# Side-chain substitutions in a minibinder against a DUF402 protein

Target, a DUF402 domain-containing protein from an Anaerolineae bacterium: MGPEETIVQVRPRAASGRPKRGWWAVLVARNEEMLLLRAPMQHPADLGYVLFAPEDTVWERYWFGRWYNIFSIYGPDGRLKGWYANICTPISFDGRTVRYTDLELDLWVWPEGRYLVLDEEEFEAWVVGNMPPEVERKARAALDELLADLAAGRRLFREDLPEAGRAEERGKSG

Starting design, a 64-residue minibinder: MDPEVFAALANFDWEKLEEQFFEILQKLLRSDDEDAGEKIDELIIFMFALREQKAEFRERYGIR

The site spans target strand residues Thr6, Ile7, Gln9, Arg11, Trp23, Trp24, Arg38 and Pro40, and loop residues Glu5, Arg21, Gly22, Gln42, His43 and Arg96. The binder meets it with helices 2 and 3. Substitutions always refer to the binder, and their contact partners to the target. The starting design is the first lead.

All structures and binding effects here, however plausible, are predictions and not measurements.

## 1. Phe22Arg and Glu52Lys

Phe22, in helix 2, packs on target Ile7 and Arg96; Glu52, in helix 3, lies against target Arg21. The mutant ranks far worse than the current lead. No reliable binding pose emerges. Both substitutions put positive charge near a target arginine, so repulsion is a plausible cause.

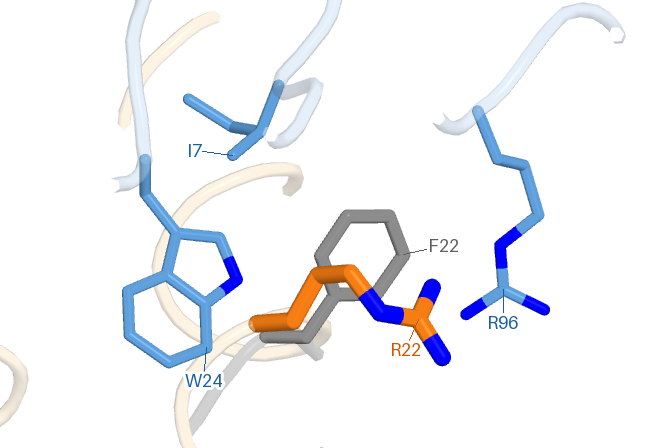
Phe22Arg overlaid on the earlier pose, with the old side chain gray, the new one orange, and target Ile7, Trp24 and Arg96 blue. Throughout, dashed lines are the polar contacts of just the one model drawn; the text follows the consensus of the predictions, so the two can differ.

## 2. Phe22Arg and Phe48Tyr

The same replacement of Phe22 is paired with one at Phe48, which rests in helix 3 against target Arg21, Gly22, Trp23, Gln42 and His43. Predicted affinity decreases sharply. The pose is again uncertain. Suspicion falls on the shared Phe22Arg, although the tyrosine's effect cannot be separated.

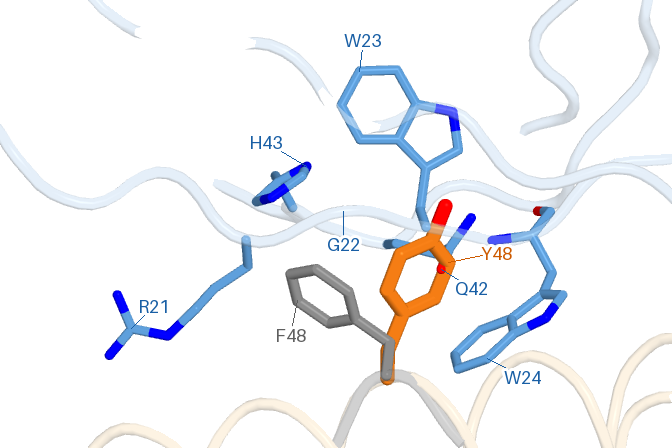
Phe48Tyr overlaid on the earlier pose, with target Arg21, Trp23, Gln42 and His43.

## 3. Arg30Asn and Arg51Leu

Arg30, in helix 2, has no stable partner. Arg51, in helix 3, hydrogen-bonds to target Gln9 and the Gly22 backbone, packs on Gly22 and Trp24, and sits near the like-charged Arg11. The pair is computed to be strongly unfavorable. Asn30 has no stable partner either, Leu51 keeps only the Trp24 contact, and binder Phe48 loses Arg21. Leucine cannot supply side-chain hydrogen bonds, which may explain the loss.

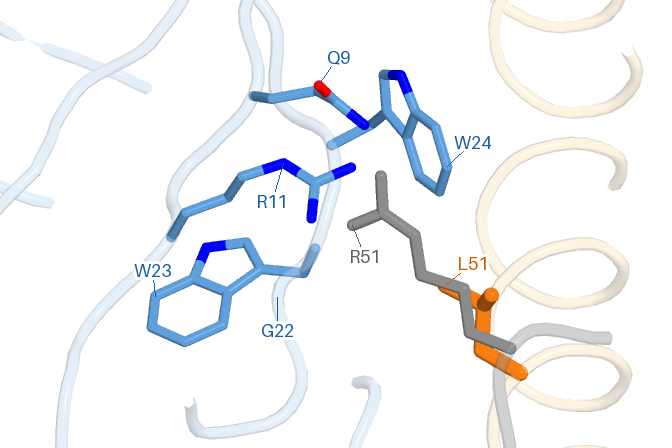
Arg51Leu beside target Gln9, Arg11, Gly22 and Trp24.

## 4. Glu19Trp and Arg51Val

Glu19, in helix 2, forms a salt bridge with target Arg96, while Arg51 bonds to Gln9 and Gly22. This mutant ranks far below the current lead. Trp19 only grazes Arg96, and Val51 scarcely reaches Trp24. Polar interactions appear to be surrendered at both positions with little packing in return.

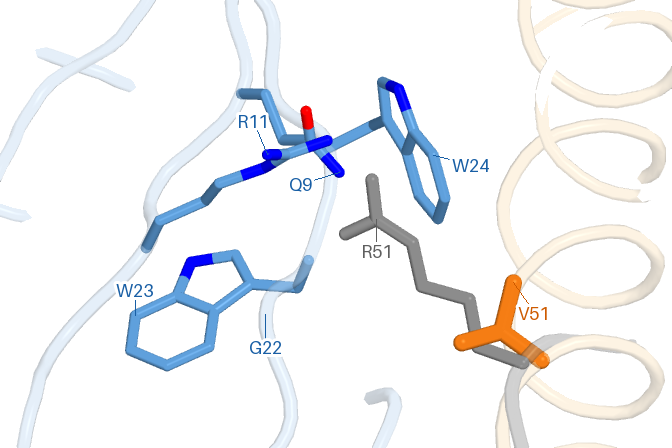
Arg51Val with target Gln9, Gly22 and Trp24.

## 5. Asp41Glu and Arg51Glu

Asp41, in helix 3, pairs with target Arg38 and packs on Pro40. Arg51 makes its hydrogen bonds close to the positive target Arg11. A large decrease in predicted affinity follows. Glu51 forms a salt bridge with Arg11 but loses Gln9, Gly22 and Trp24, and Glu41 keeps Pro40 without the Arg38 bridge. The new charge pair evidently does not repay these losses.

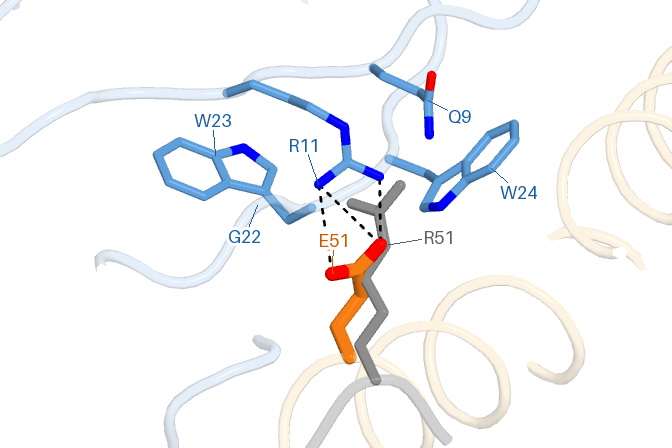
Arg51Glu near target Gln9, Arg11, Gly22 and Trp24.

## 6. Asp41Glu and Ile44Gln

Asp41, the partner of target Arg38, is lengthened again, together with a change at Ile44, which packs from helix 3 on target Trp24, Pro40 and Gln42. The mutant ranks much worse. It cannot be placed on the target with confidence. A polar amide probably suits the tryptophan and proline rings poorly, and Glu41 may again miss its salt bridge.

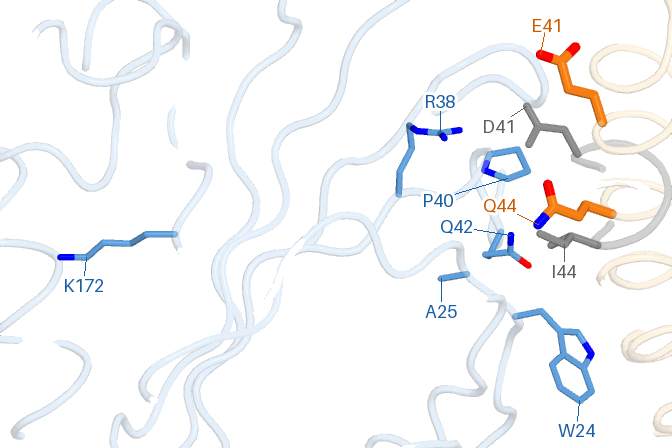
Ile44Gln and Asp41Glu with target Trp24, Arg38, Pro40 and Gln42.

## 7. Glu18Phe and Arg51Lys

Glu18, in helix 2, forms a salt bridge with target Arg11 and packs on Trp24; Arg51 bonds to Gln9 and Gly22. The combination is computed to be highly unfavorable. No dependable pose is found. Lysine keeps the charge but lacks arginine's branched hydrogen-bonding group, and removing Glu18 may leave the positive charges of position 51 and target Arg11 unbalanced.

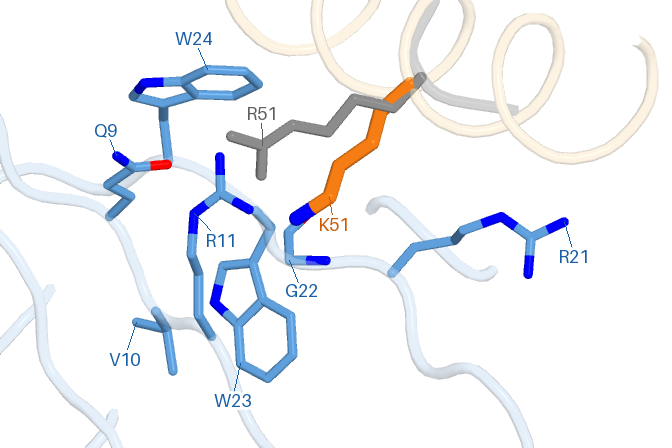
Arg51Lys overlaid on the earlier pose, with target Gln9, Arg11, Gly22 and Trp24.

## 8. Ile40Tyr and Ile44Thr

Ile40, in helix 3, just brushes target Val26, whereas Ile44 sits against Trp24, Pro40 and Gln42. Predicted affinity decreases steeply. The binding mode is unresolved. Threonine offers less nonpolar surface than isoleucine, and the bulky tyrosine may crowd the interface.

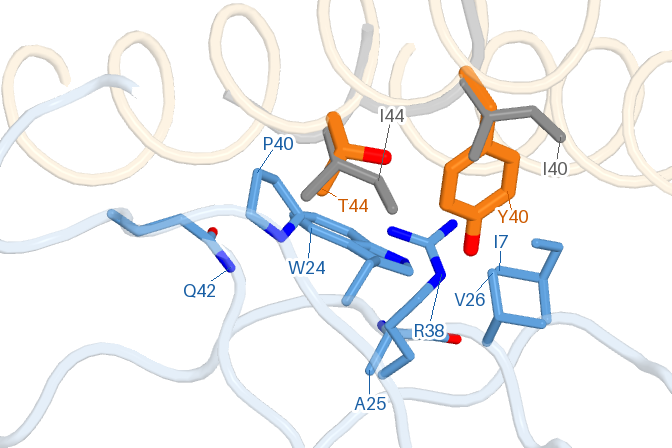
Ile44Thr and Ile40Tyr overlaid on the earlier pose, with target Trp24, Val26, Pro40 and Gln42.

## 9. Ile44Val and Ile45Ala

These neighboring isoleucines both touch target Pro40, and Ile44 also reaches Trp24 and Gln42. With both shortened, the mutant ranks far worse. Its pose is unreliable. Since both replacements are nonpolar, the result suggests that side-chain volume matters around Pro40.

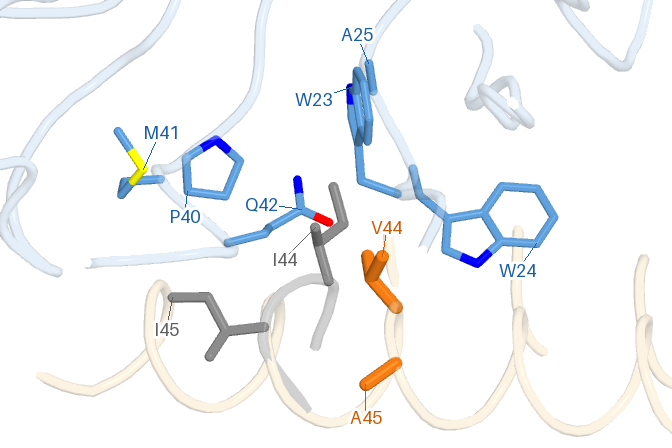
Ile44Val and Ile45Ala with target Trp24, Pro40 and Gln42.

## 10. Arg51Gln and Ala55Asp

Arg51 bonds to target Gln9 and Gly22, and Ala55, a turn further along helix 3, touches target Arg21. Predicted affinity is essentially unchanged, and the current lead stays. Gln51 gives up Gln9 and Trp24 but retains the Gly22 backbone hydrogen bond, while Asp55 forms a salt bridge with Arg21. Glutamine may be a partial stand-in for arginine, with the new bridge covering the deficit.

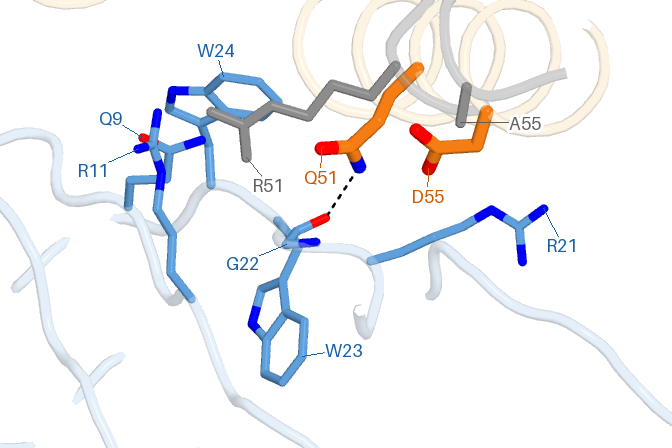
Arg51Gln and Ala55Asp with target Gln9, Arg21, Gly22 and Trp24.

## 11. Leu25Met and Ala55Asp

Leu25, in helix 2, packs on target Ile7, and Ala55 on target Arg21. The mutant ranks better and becomes the current lead, carrying both substitutions forward. Met25 touches Trp24 as well as Ile7, and Asp55 again bridges to Arg21. Elsewhere, binder Arg30 gains a hydrogen bond to the Glu5 backbone and Ile44 reaches Ala25, while Glu18 and Arg51 lose Trp24. Methionine's flexible reach and the charge pair could each contribute.

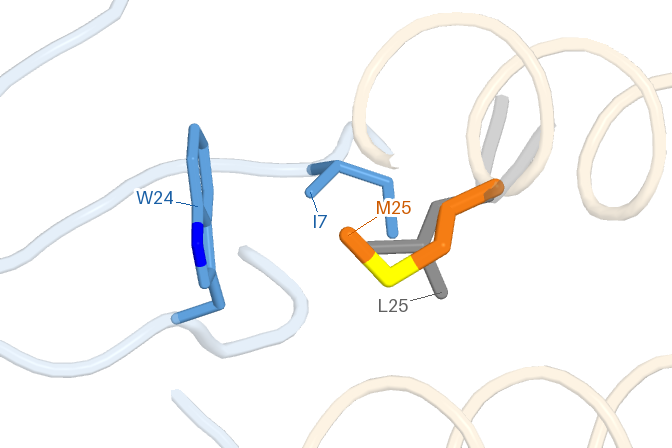
Leu25Met with target Ile7 and Trp24.

## 12. Gly37Arg and Phe48Tyr

Gly37, in helix 3, makes no lasting target contact; Phe48 packs on target Arg21, Trp23, Gln42 and His43. Predicted affinity increases, and both substitutions enter the current lead. Tyr48 keeps those partners and adds a hydrogen bond to His43, while Arg37 packs on Arg38 despite their like charges. Binder Glu18 and Arg51 regain Trp24, although Phe22 loses a contact with it and Arg51 stops packing on Gly22.

The added hydrogen bond may help, as may replacing glycine with a better helix former. Tyrosine's acceptance here also points toward Phe22Arg as the liability in mutant 2.

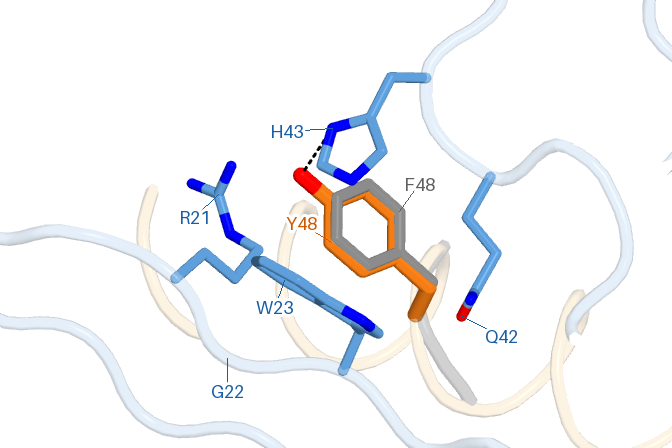
Phe48Tyr among target Arg21, Trp23, Gln42 and His43.

## 13. Glu18Gln and Arg51Gln

Glu18 pairs with target Arg11, Arg51 bonds to Gln9 and Gly22, and both pack on Trp24. Neutralizing the two is computed to be unfavorable. Gln18 makes only glancing contacts, and Gln51 keeps Arg21 and the Gly22 bond but loses Gln9 and Trp24. Binder Glu15 takes over the Arg11 bridge and Arg37 pairs with target Glu5, apparently without compensating. Unlike in mutant 10, Asp55 is already in the lead and offers no fresh gain.

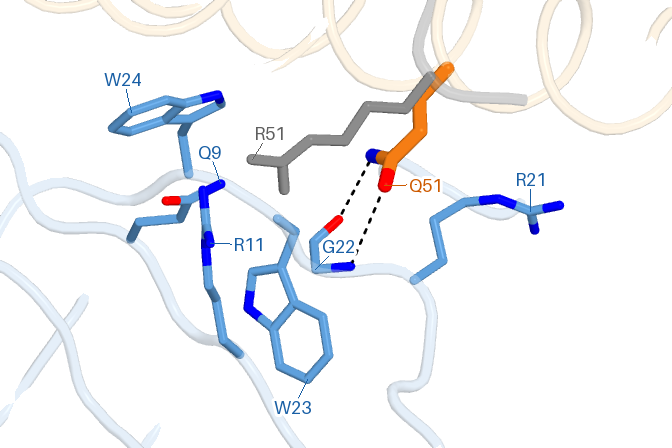
Arg51Gln with target Gln9, Arg21, Gly22 and Trp24.

## 14. Leu43Ile and Ile44Ala

Leu43, in helix 3, has no regular partner, while Ile44 now covers target Trp24, Ala25, Pro40 and Gln42. The mutant ranks worse than the current lead. Ile43 likewise finds no partner, and Ala44 hardly reaches the surface, though binder Ile40 picks up Ile7. Lost packing at position 44 is the likelier cause.

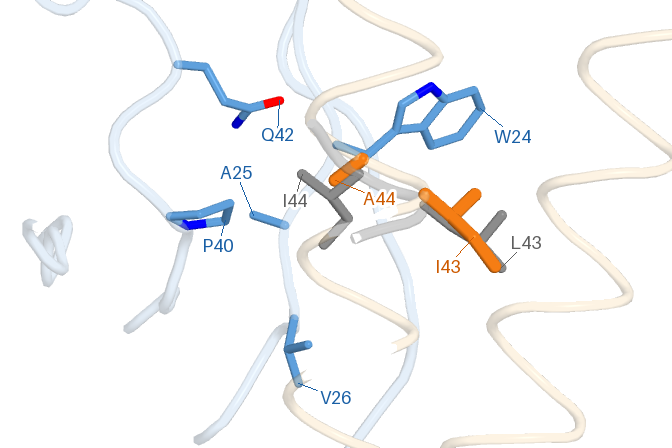
Ile44Ala and Leu43Ile with target Trp24, Ala25, Pro40 and Gln42.

## 15. Glu18Gln and Phe22Arg

Glu18 contacts target Arg11 and Trp24, and Phe22 lies on Ile7 and Arg96. Predicted affinity decreases. Gln18 keeps only Trp24, leaving Arg11 to binder Glu15, and binder Arg51 loses Trp24. Arg22 packs on Ile7, Trp24 and Arg96 and bonds to the Ile7 backbone, but brings its charge close to Arg96. Repulsion and the loss of the aromatic ring may outweigh the added contacts.

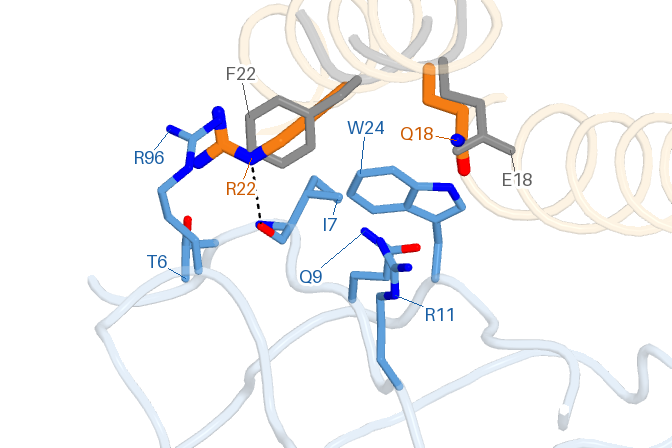
Phe22Arg and Glu18Gln with target Ile7, Arg11, Trp24 and Arg96.

## 16. Phe22Arg and Ile44Ala

This mutant replaces Phe22, on target Ile7 and Arg96, and Ile44, on Trp24, Ala25, Pro40 and Gln42. It ranks below the current lead. Arg22 keeps its predecessor's partners and adds Trp24, but again sits near the charge of Arg96; Ala44 retains only Pro40. Binder Glu18 and Arg51 lose Trp24, while Gln26 and Leu29 gain packing on Thr6 and Val26, respectively. Charge repulsion and thinner packing probably both play a part.

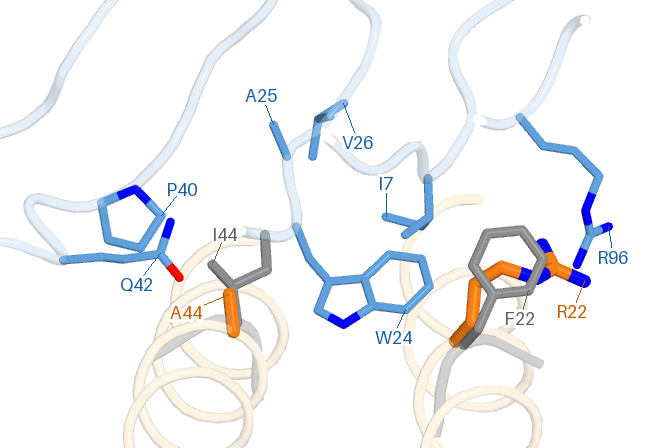
Phe22Arg and Ile44Ala with target Ile7, Trp24, Pro40 and Arg96.

## 17. Ile40Val and Asp55Gln

In the current lead, Ile40 packs on target Met1 and Asp55 bridges to Arg21. The exchange is computed to be unfavorable. Val40 loses Met1 and only skims Ile7 and Val26, Gln55 reduces the salt bridge to a hydrogen bond, and binder Phe22 gains Trp24. Either the shorter reach or the missing charge could account for the decline.

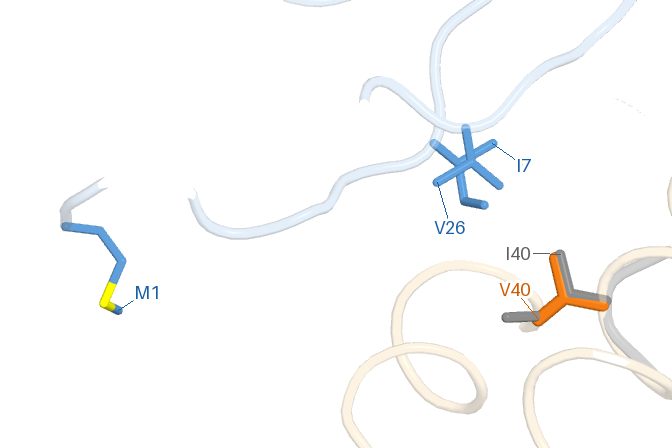
Ile40Val with target Met1, Ile7 and Val26.

## 18. Leu29Asp and Arg51Asp

Leu29, in helix 2, rests on target Met1, Glu5, Thr6 and Ile7; Arg51 bonds to Gln9 and Gly22 and packs on Arg21 and Trp24. The mutant ranks far worse. Asp29 retains only Thr6, now with a hydrogen bond, and Asp51 engages only Arg21, through a salt bridge and a backbone hydrogen bond. Binder Gln26 also loses its bonds to Thr6 and Ile7. The short acidic side chains seem unable to replace the original packing and hydrogen bonds.

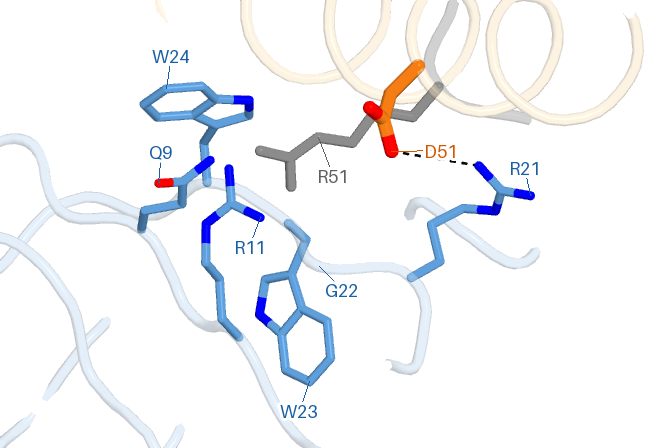
Arg51Asp with target Gln9, Arg21, Gly22 and Trp24.

## 19. Phe22Leu and Leu29Met

Phe22 packs on target Ile7 and Arg96, and Leu29 on Met1, Glu5, Thr6 and Ile7. Predicted affinity decreases with these nonpolar exchanges. Met29 keeps the same partners, but Leu22 loses Arg96. Binder Met25 also loses Trp24, and Gln26 its hydrogen bonds. Helix 2 may need the original side-chain shapes to seat well.

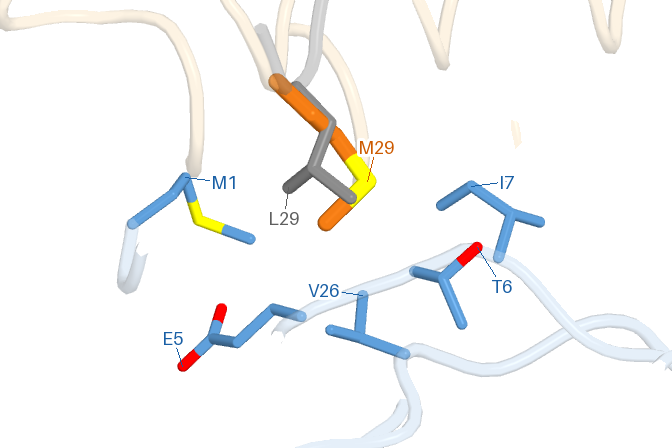
Leu29Met with target Met1, Glu5, Thr6 and Ile7.

## Final design and what the predictions favor

The best design overall is mutant 12: MDPEVFAALANFDWEKLEEQFFEIMQKLLRSDDEDAREKIDELIIFMYALREQKDEFRERYGIR

It carries Leu25Met, Gly37Arg, Phe48Tyr and Ala55Asp, ranks far better than the starting design, and has a confidently predicted interface.

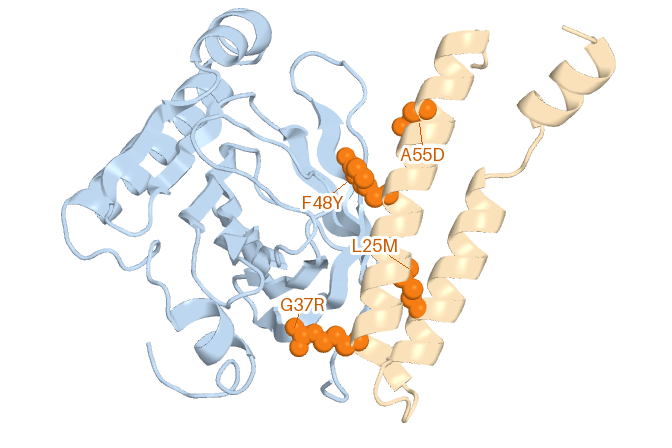
The final complex, with the target pale blue, the binder pale orange, and side chains that differ from the start as orange spheres.

Because substitutions are made in pairs, individual preferences are inferences. The predictions favor full-sized nonpolar side chains over the target's hydrophobic surface: binder Phe22, Met25 and Leu29 on target Ile7, and binder Ile44 and Ile45 on target Pro40, with Ile44 and Met47 also covering Trp24. Position 48 suits an aromatic ring, with tyrosine adding a hydrogen bond to target His43.

The favored polar contacts are binder Glu18, Asp41 and Asp55 paired with target Arg11, Arg38 and Arg21, respectively, and binder Gln26 bonded to target Thr6 and the Ile7 backbone. Position 51 is best served by arginine, which reaches both target Gln9 and the Gly22 backbone; glutamine appears to be only a partial substitute.

The predictions argue against arginine at position 22, smaller or polar residues at 44, lengthening Asp41, and nonpolar, acidic or lysine replacements at 51. Charge alone is a poor guide on this arginine-rich surface: the best design keeps binder Arg37 and Arg51 beside target arginines, whereas mutants that trade the hydrogen bonds of Arg51 for a new salt bridge rank far worse.